The target was a toxin from Bacteroidota, or possibly a single domain of it.

Target sequence: MAKYRLSNTAKEDLIRIHHYGVQKFGLQQADEYFETFFEYFEVIARRPYSFEAVDFIKKGYRRFVCGSDSIYYKVNEQTVDIMAIVGQQDLKNKL

Starting binder, a 113-residue nanobody: QVQLVESGGGLVQPGRSLRLSCAASGYISDDDFMAWYRQAPGKQRELVASIFGETIAAYADSVKGRFTISRDNGKNTVYLQMNSLKPEDTAVYYCNVVLKGYWGQGTQVTVSS

The predicted pose of the binder on its target:
């Protein structure tokens, strides 16, 4: 099947989002949201060119929007690199 | 299937330290998301610290600067170093592999004078 790889930045984003979610929405909802990202990574890996190219933000990047967060990724020959996960409130600081 | 065993809990005085261990039997990958939770009597379970891979960690505000989560080079054991313990840290502490739903049995930490 198609494969993806998480960058260290994406892992940092995931752990931060999870901790925030626990504080705001509780443990169960935060865990469910965290798991949903991995479903989205699989979707991206299966259809890497189906989502918006965002070269105007950063060359070679594409974006998958999930709720209030966006997954930024790059496509390699046989893999997808998940580069960052950015919320609405974090967009101008991260990009 | 993976089994998780917590250890290192006990009764200690305020200001002292404990080191909790979570030993895994079976396969745990470099990318597993592992966490320490705690639950005091009559309270909801709360996230204490988490670690993604070897070095990417996060902490609850209530424990920042006092607790440190780490994972050994073999990646089969996760630690929680708990310094400057307070009575409000009293709880059963659980470790967990989040995406796989594996939980340990818990270890009791009691901080009392």
């Amino acid at each position: 099947m198609a494969k993806y790889r998480l960058s260290n930045t994406a892992k940092e984003d995931l752990i931060r989002i999870h901790h925030y979610g626990v504080q705001k929405f509780g443990l169960q909802q935060a865990d469910e949201y965290f798991e949903t990202f991995f479903e989205y990574f699989e979707v991206i890996a299966r259809r890497p060119y189906s989502f918006e190219a965002v070269d105007f933000i950063k060359k070679g990047y594409r974006r998958f929007v999930c709720g209030s967060d966006s997954i930024y990724y790059k496509v390699n020959e046989q893999t997808v690199d998940i580069m960052a996960i950015v919320g609405q409130q974090d967009l101008k600081n991260k990009l | 299937q993976v089994q998780l065993v917590e250890s290192g809990g006990g009764l200690v005085q305020p200001g002292r330290s404990l080191r909790l261990s979570c030993a895994a039997s079976g396969y745990i990958s470099d990318d597993d998301f592992m966490a320490w939770y705690r639950q005091a009597p009559g309270k909801q379970r709360e996230l204490v610290a988490s670690i993604f891979g070897e070095t990417i960690a996060a902490y609850a505000d209530s424990v920042k600067g006092r607790f440190t989560i780490s994972r050994d080079n073999g990646k089969n054991t996760v630690y929680l170093q708990m310094n400057s313990l307070k009575p409000e840290d009293t709880a059963v502490y659980y470790c967990n592999v989040v995406l796989k739903g594996y939980w340990g049995q818990g270890t009791q930490v009691t901080v009392s004078s």

The site was largely helical, with nonpolar target residues such as Leu14, Ile15, Phe34 and Phe38 alongside the polar Lys11, Glu12, Arg16, His18 and His19. Numbering ran sequentially along each chain, without an antibody scheme.

Each step was made on the best design so far, called the template. All structures and binding effects were computed predictions and would still need testing by experiment.

## Step 1: position 33

The CDR1 swap p.Phe33His left computed binding about level, and the template was kept. Histidine lay against target Ile15, His18 and Phe34 just as phenylalanine had, suggesting that ring polarity mattered little here.

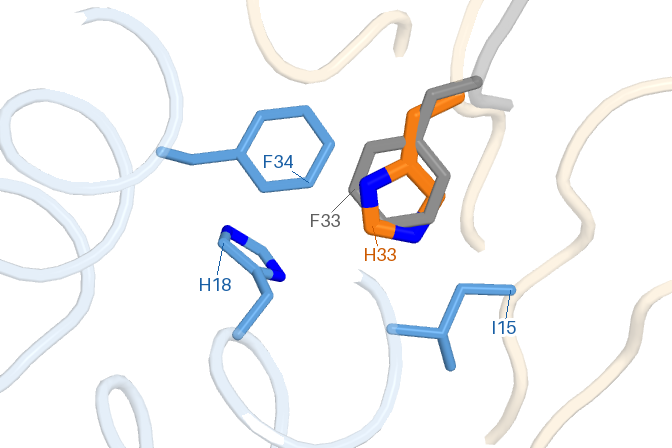
The swap p.Phe33His beside target Ile15, His18 and Phe34, with the old side chain gray, the new one orange and target residues blue. Only one of the repeated predictions is pictured each time, with dashes for its possible hydrogen bonds; only those that persist from model to model count as bonds in the text.

## Step 2: position 58

With p.Ala58Leu in CDR2, the design ranked better and became the template. Alanine had contacted target Ile15 and His19, and leucine reached Arg16 as well. Binder Val98 gained contact with target His18, while binder Ser50 lost its hydrogen bond to target His19. The added nonpolar coverage probably outweighed that loss.

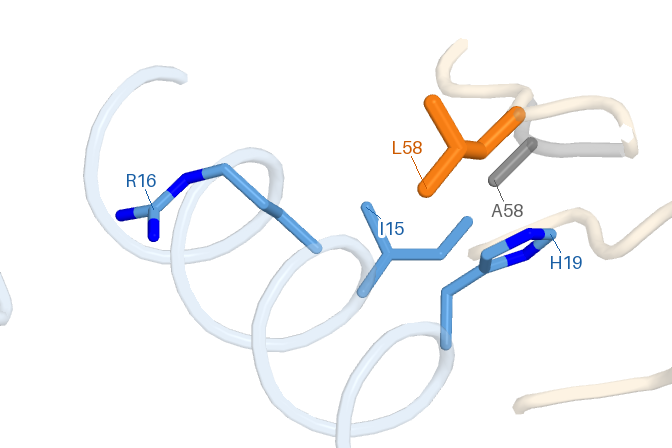
The swap p.Ala58Leu with target Ile15, Arg16 and His19.

## Step 3: positions 31 and 56

Pairing p.Asp31Glu in CDR1 with p.Ile56Ser in CDR2 sent computed binding down, and neither was kept. Glutamate preserved the salt bridge to target Lys11, but serine only grazed target Asn8, Lys11 and Glu12, where isoleucine had fitted closely. Looser packing was a plausible cause, although the swaps were not tested separately.

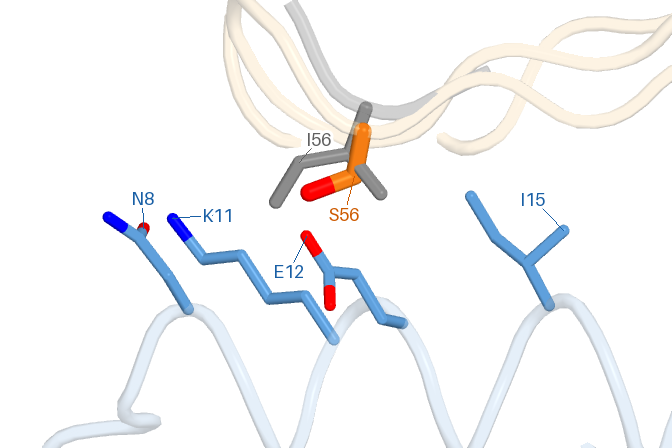
The swap p.Ile56Ser with target Asn8, Lys11, Glu12 and Ile15.

## Step 4: position 58

The swap p.Leu58Tyr ranked worse, so leucine stayed. Both side chains met target Ile15, Arg16 and His19, leaving the drop unexplained by contacts. A rigid ring may have suited this helical surface less well.

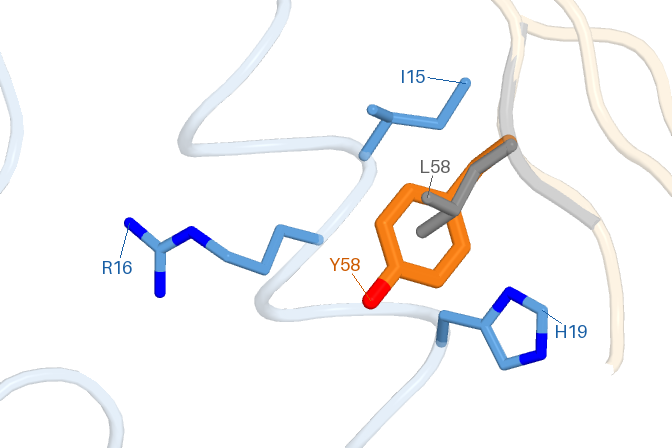
The swap p.Leu58Tyr with target Ile15, Arg16 and His19.

## Step 5: positions 52 and 59

Together, the CDR2 swaps p.Phe52Asp and p.Tyr59Arg were expected to reduce affinity greatly and were dropped. Binder Phe52 had rested against target Lys11, Leu14, Phe34 and Phe38, whereas binder Tyr59 only brushed target His19. The variant could not be placed reliably, so its contacts were unknown. Burying a charge in that mostly nonpolar patch could have been costly, but either swap may have contributed.

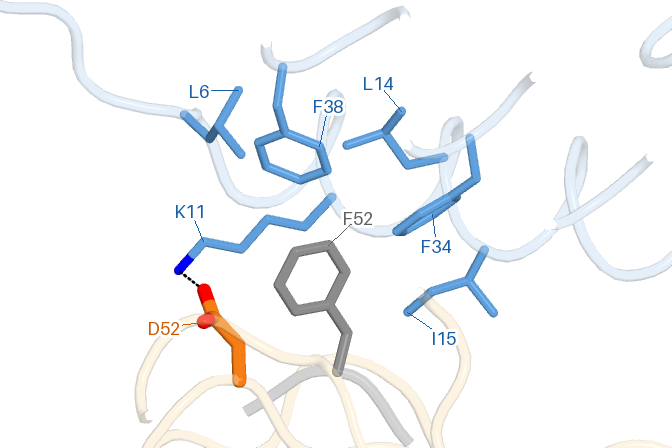
The swap p.Phe52Asp with target residues including Lys11, Leu14, Phe34 and Phe38.

## Step 6: position 56

After p.Ile56Phe, computed binding went down sharply, and isoleucine was retained. No dependable binding arrangement emerged for the variant. The ring was perhaps too bulky for the space isoleucine had occupied against target Asn8, Lys11 and Glu12.

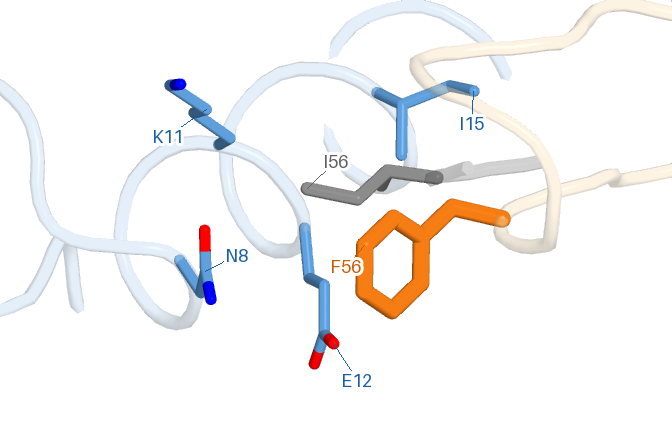
The swap p.Ile56Phe with target Asn8, Lys11, Glu12 and Ile15.

## Step 7: position 59

The design carrying p.Tyr59Leu ranked about the same and did not replace the template. Leucine, like tyrosine, made only glancing contact with target His19, consistent with a position at the rim of the interface.

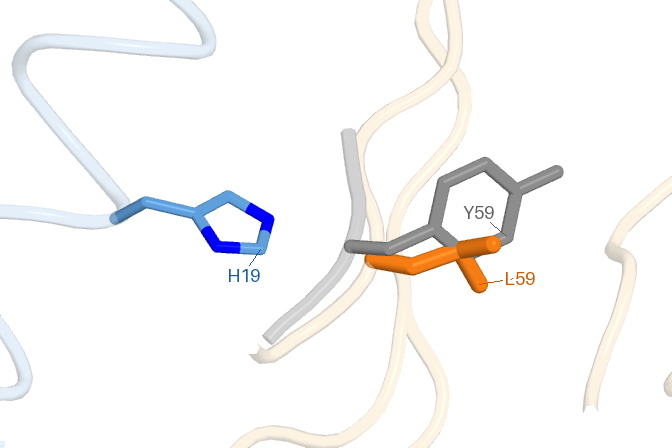
The swap p.Tyr59Leu with target His19.

## Step 8: positions 57 and 58

Combining p.Ala57Phe and p.Leu58Asn in CDR2 lowered computed binding, and both were discarded. Position 57 skimmed target Ile15 before and after. Asparagine at 58 kept target Ile15 but gave up Arg16 and His19, and framework Leu47 of the binder lost target Val22. The thinner coverage may explain the drop, though neither swap was isolated.

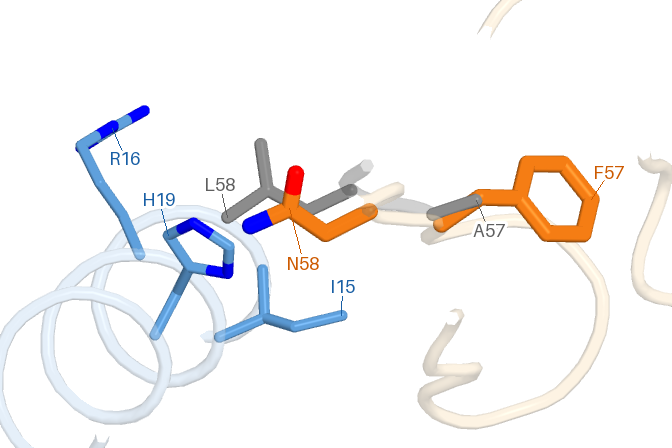
The swaps p.Ala57Phe and p.Leu58Asn with target Ile15, Arg16 and His19.

## Step 9: positions 98 and 99

In CDR3, p.Val98His with p.Leu99Val ranked worse, leaving the template unchanged. Binder Val98 had sat against target His18 and Asp31, and binder Leu99 against target Phe34, Glu35 and Phe38. Their replacements made only faint contacts, histidine with target Asp31 and Glu35 and valine with target Phe34 and Glu35. Binder Leu58 also lost target Arg16. The pair seemed to cover the target's aromatic patch less well.

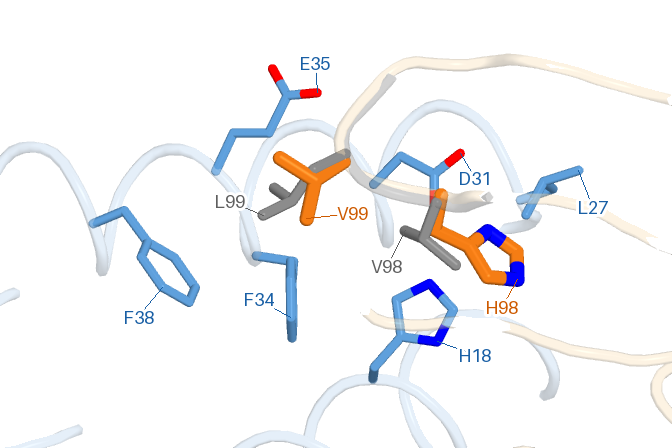
The swaps p.Val98His and p.Leu99Val with target residues including His18, Asp31, Phe34, Glu35 and Phe38.

## Step 10: position 56

The swap p.Ile56Leu was expected to reduce affinity and was set aside. Isoleucine's fit against target Asn8, Lys11 and Glu12 gave way to a model too uncertain to interpret. Because the two residues are isomers, the result hinted that shape mattered, perhaps branching next to the backbone.

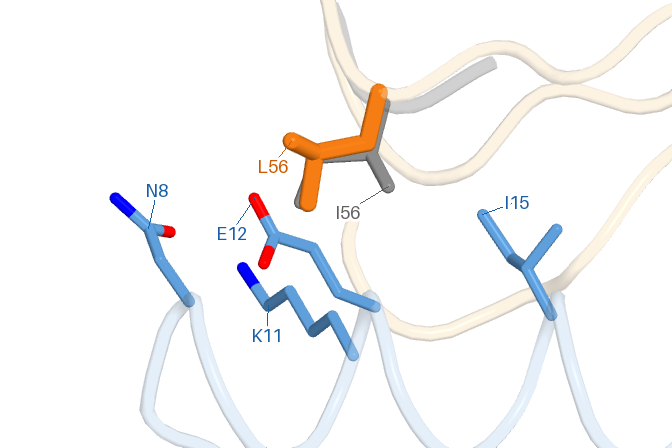
The swap p.Ile56Leu with target Asn8, Lys11, Glu12 and Ile15.

## Step 11: positions 58 and 59

With p.Leu58Trp and p.Tyr59His, computed binding went down, and the template stood. Tryptophan contacted target Ile15 and His19 but missed Arg16, while histidine found no stable partner. Target Ile15 gained contact with binder Phe52 and Ile56 and lost it with binder Ser50. A poor fit for rings at 58 would agree with step 4, but the swap at 59 could also have been responsible.

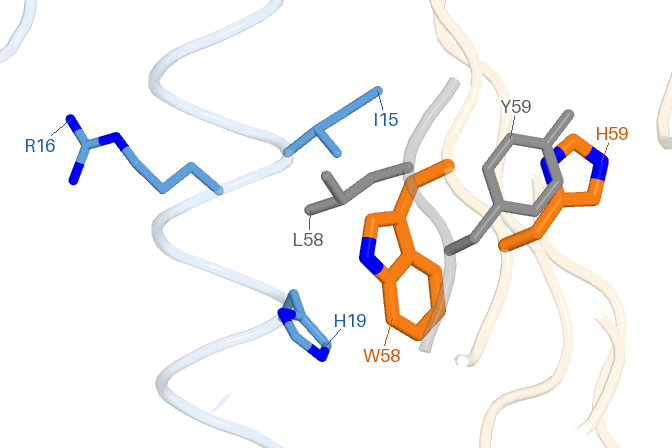
The swaps p.Leu58Trp and p.Tyr59His with target Ile15, Arg16 and His19.

## Step 12: positions 56 and 99

The pair p.Ile56His and p.Leu99His ranked far worse and was not carried forward. Isoleucine had covered target Asn8, Lys11 and Glu12, and leucine target Phe34, Glu35 and Phe38. The new complex could not be modelled with confidence. Polar rings may have been poor substitutes for aliphatic side chains at either position or both.

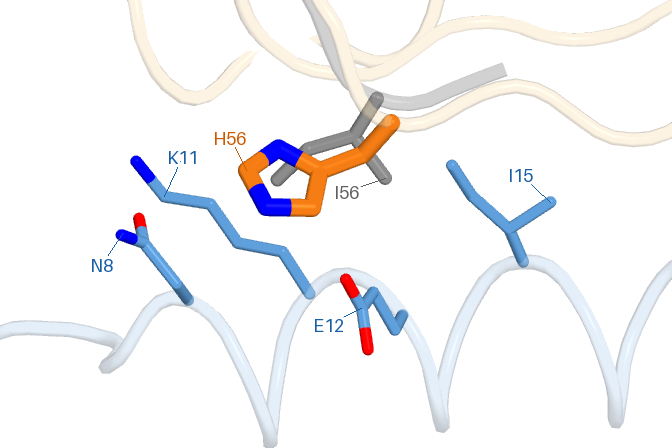
The swap p.Ile56His with target Asn8, Lys11, Glu12 and Ile15.

## Step 13: position 33

After p.Phe33Ala, computed binding went up markedly, and this design became the template. Phenylalanine had pressed against target Ile15, His18 and Phe34, whereas alanine scarcely reached Ile15 and Phe34. Binder Phe52 gained target Ile15, and binder Asp31 lost its salt bridge to target Lys11.

The contacts alone did not account for so large a gain. Since histidine had changed little, either ring may have crowded the interface, with alanine allowing its neighbours to settle.

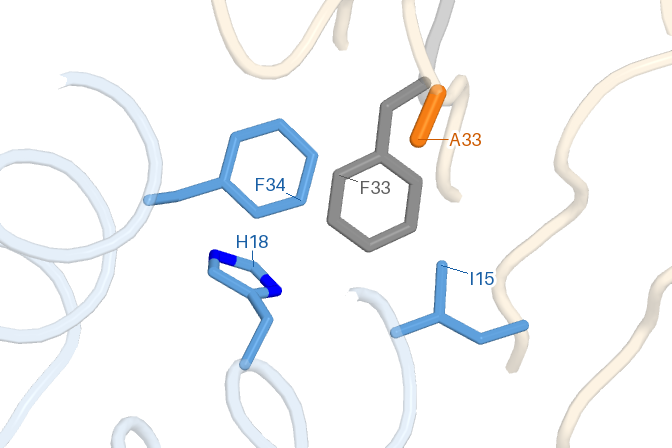
The swap p.Phe33Ala with target Ile15, His18 and Phe34.

## Step 14: position 58

The reversion p.Leu58Ala was expected to reduce affinity substantially, so leucine remained. Alanine kept target Ile15 and His19, with a backbone hydrogen bond to the latter, but lost Arg16. Elsewhere, binder Phe52 lost target Leu6, binder Leu47 gained target His18, and the salt bridge to target Lys11 returned. These gains apparently could not replace leucine's packing.

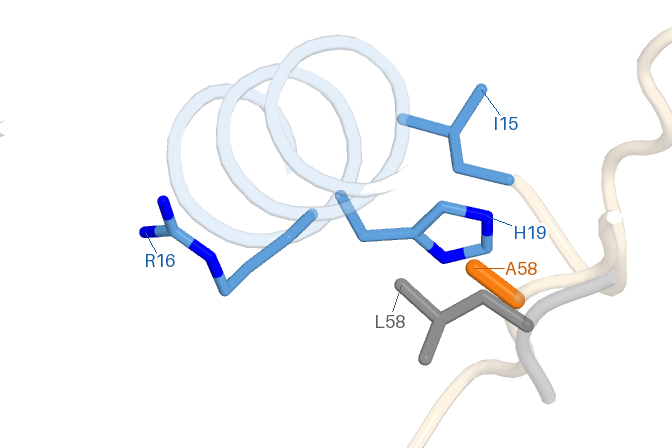
The swap p.Leu58Ala with target Ile15, Arg16 and His19.

## Step 15: position 59

With p.Tyr59Thr, the design ranked far worse and was dropped. Tyrosine's light touch on target His19 disappeared, and binder Asp31 regained its salt bridge to target Lys11. Such small changes did not explain the fall. As leucine had been tolerated on an earlier template, a larger side chain here might have supported the shape of CDR2.

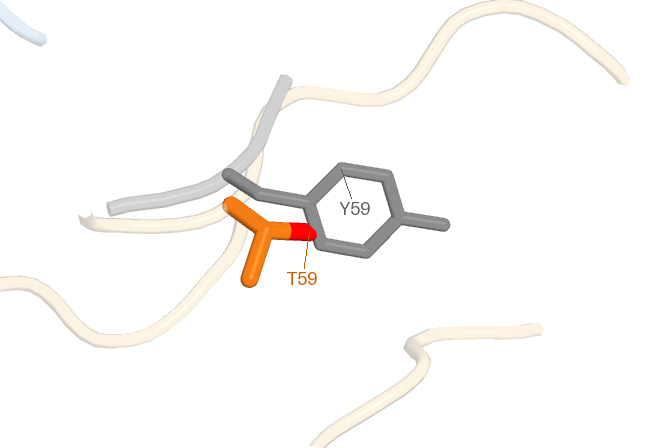
The swap p.Tyr59Thr, with no target residue near enough to be drawn.

## Step 16: positions 52 and 56

Jointly, p.Phe52Met and p.Ile56Val were expected to enhance affinity, and both entered the template. Methionine kept target Lys11, Leu14, Ile15 and Phe34 while releasing Leu6 and Phe38, and binder Asp31 picked up target Leu6. Valine retained isoleucine's contacts with target Asn8, Lys11 and Glu12. Methionine's flexibility or valine's compact, similarly branched shape may have eased the fit, but their contributions could not be separated.

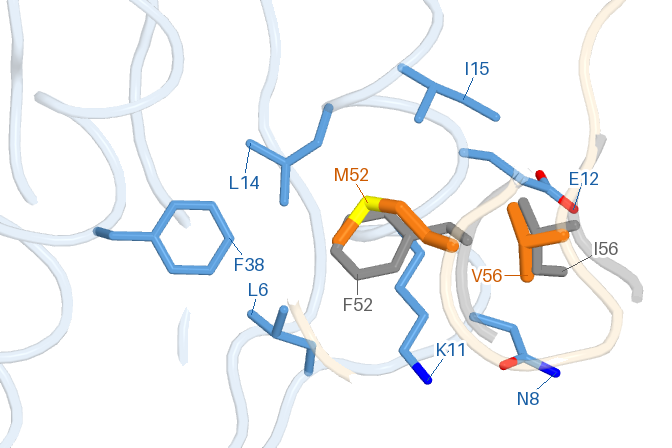
The swaps p.Phe52Met and p.Ile56Val with target Leu6, Asn8, Lys11, Glu12, Leu14, Ile15 and Phe38.

## The resulting design

The best design came from step 16 and carried p.Phe33Ala, p.Phe52Met, p.Ile56Val and p.Ala58Leu. It ranked far better than the start, with a confidently predicted interface.

Final sequence: QVQLVESGGGLVQPGRSLRLSCAASGYISDDDAMAWYRQAPGKQRELVASIMGETVALYADSVKGRFTISRDNGKNTVYLQMNSLKPEDTAVYYCNVVLKGYWGQGTQVTVSS

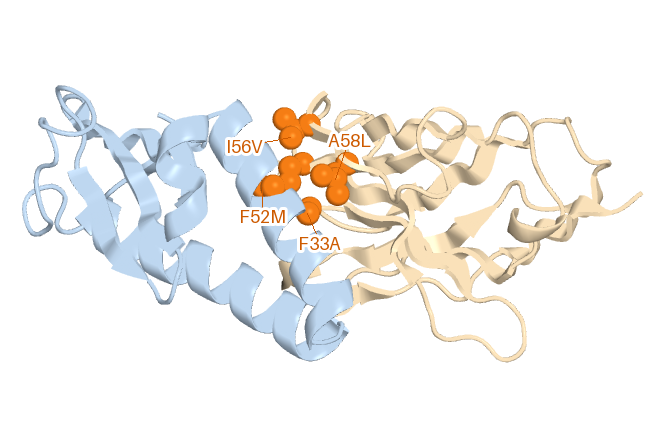
The whole final complex, with the target pale blue, the binder pale orange and side chains that differ from the start as orange spheres.

## What the predictions favored

The predictions favored moderately sized nonpolar side chains against the target's helices. In CDR2, Met52 covered target Lys11, Leu14, Ile15 and Phe34, while binder Val56 met target Asn8, Lys11 and Glu12. Binder Leu58 spanned target Ile15, Arg16 and His19, and outranked both alanine and tyrosine. In CDR3, Val98 and Leu99 covered target His18 and the patch around target Phe34. Framework Tyr37 and Trp103 lay against target Leu27, and framework Leu47 against target His19 and Val22, although these were never varied.

The preferred binder had a small residue at 33, a sizeable nonpolar one at 52, valine or isoleucine at 56, and leucine at 58. The salt bridge to target Lys11 appeared dispensable. Single swaps argued for avoiding rings at 33, phenylalanine or leucine at 56, alanine or tyrosine at 58, and threonine at 59. Paired swaps argued more tentatively against a charge at 52, polar residues at 56, 58, 98 or 99, and a shorter side chain at 99.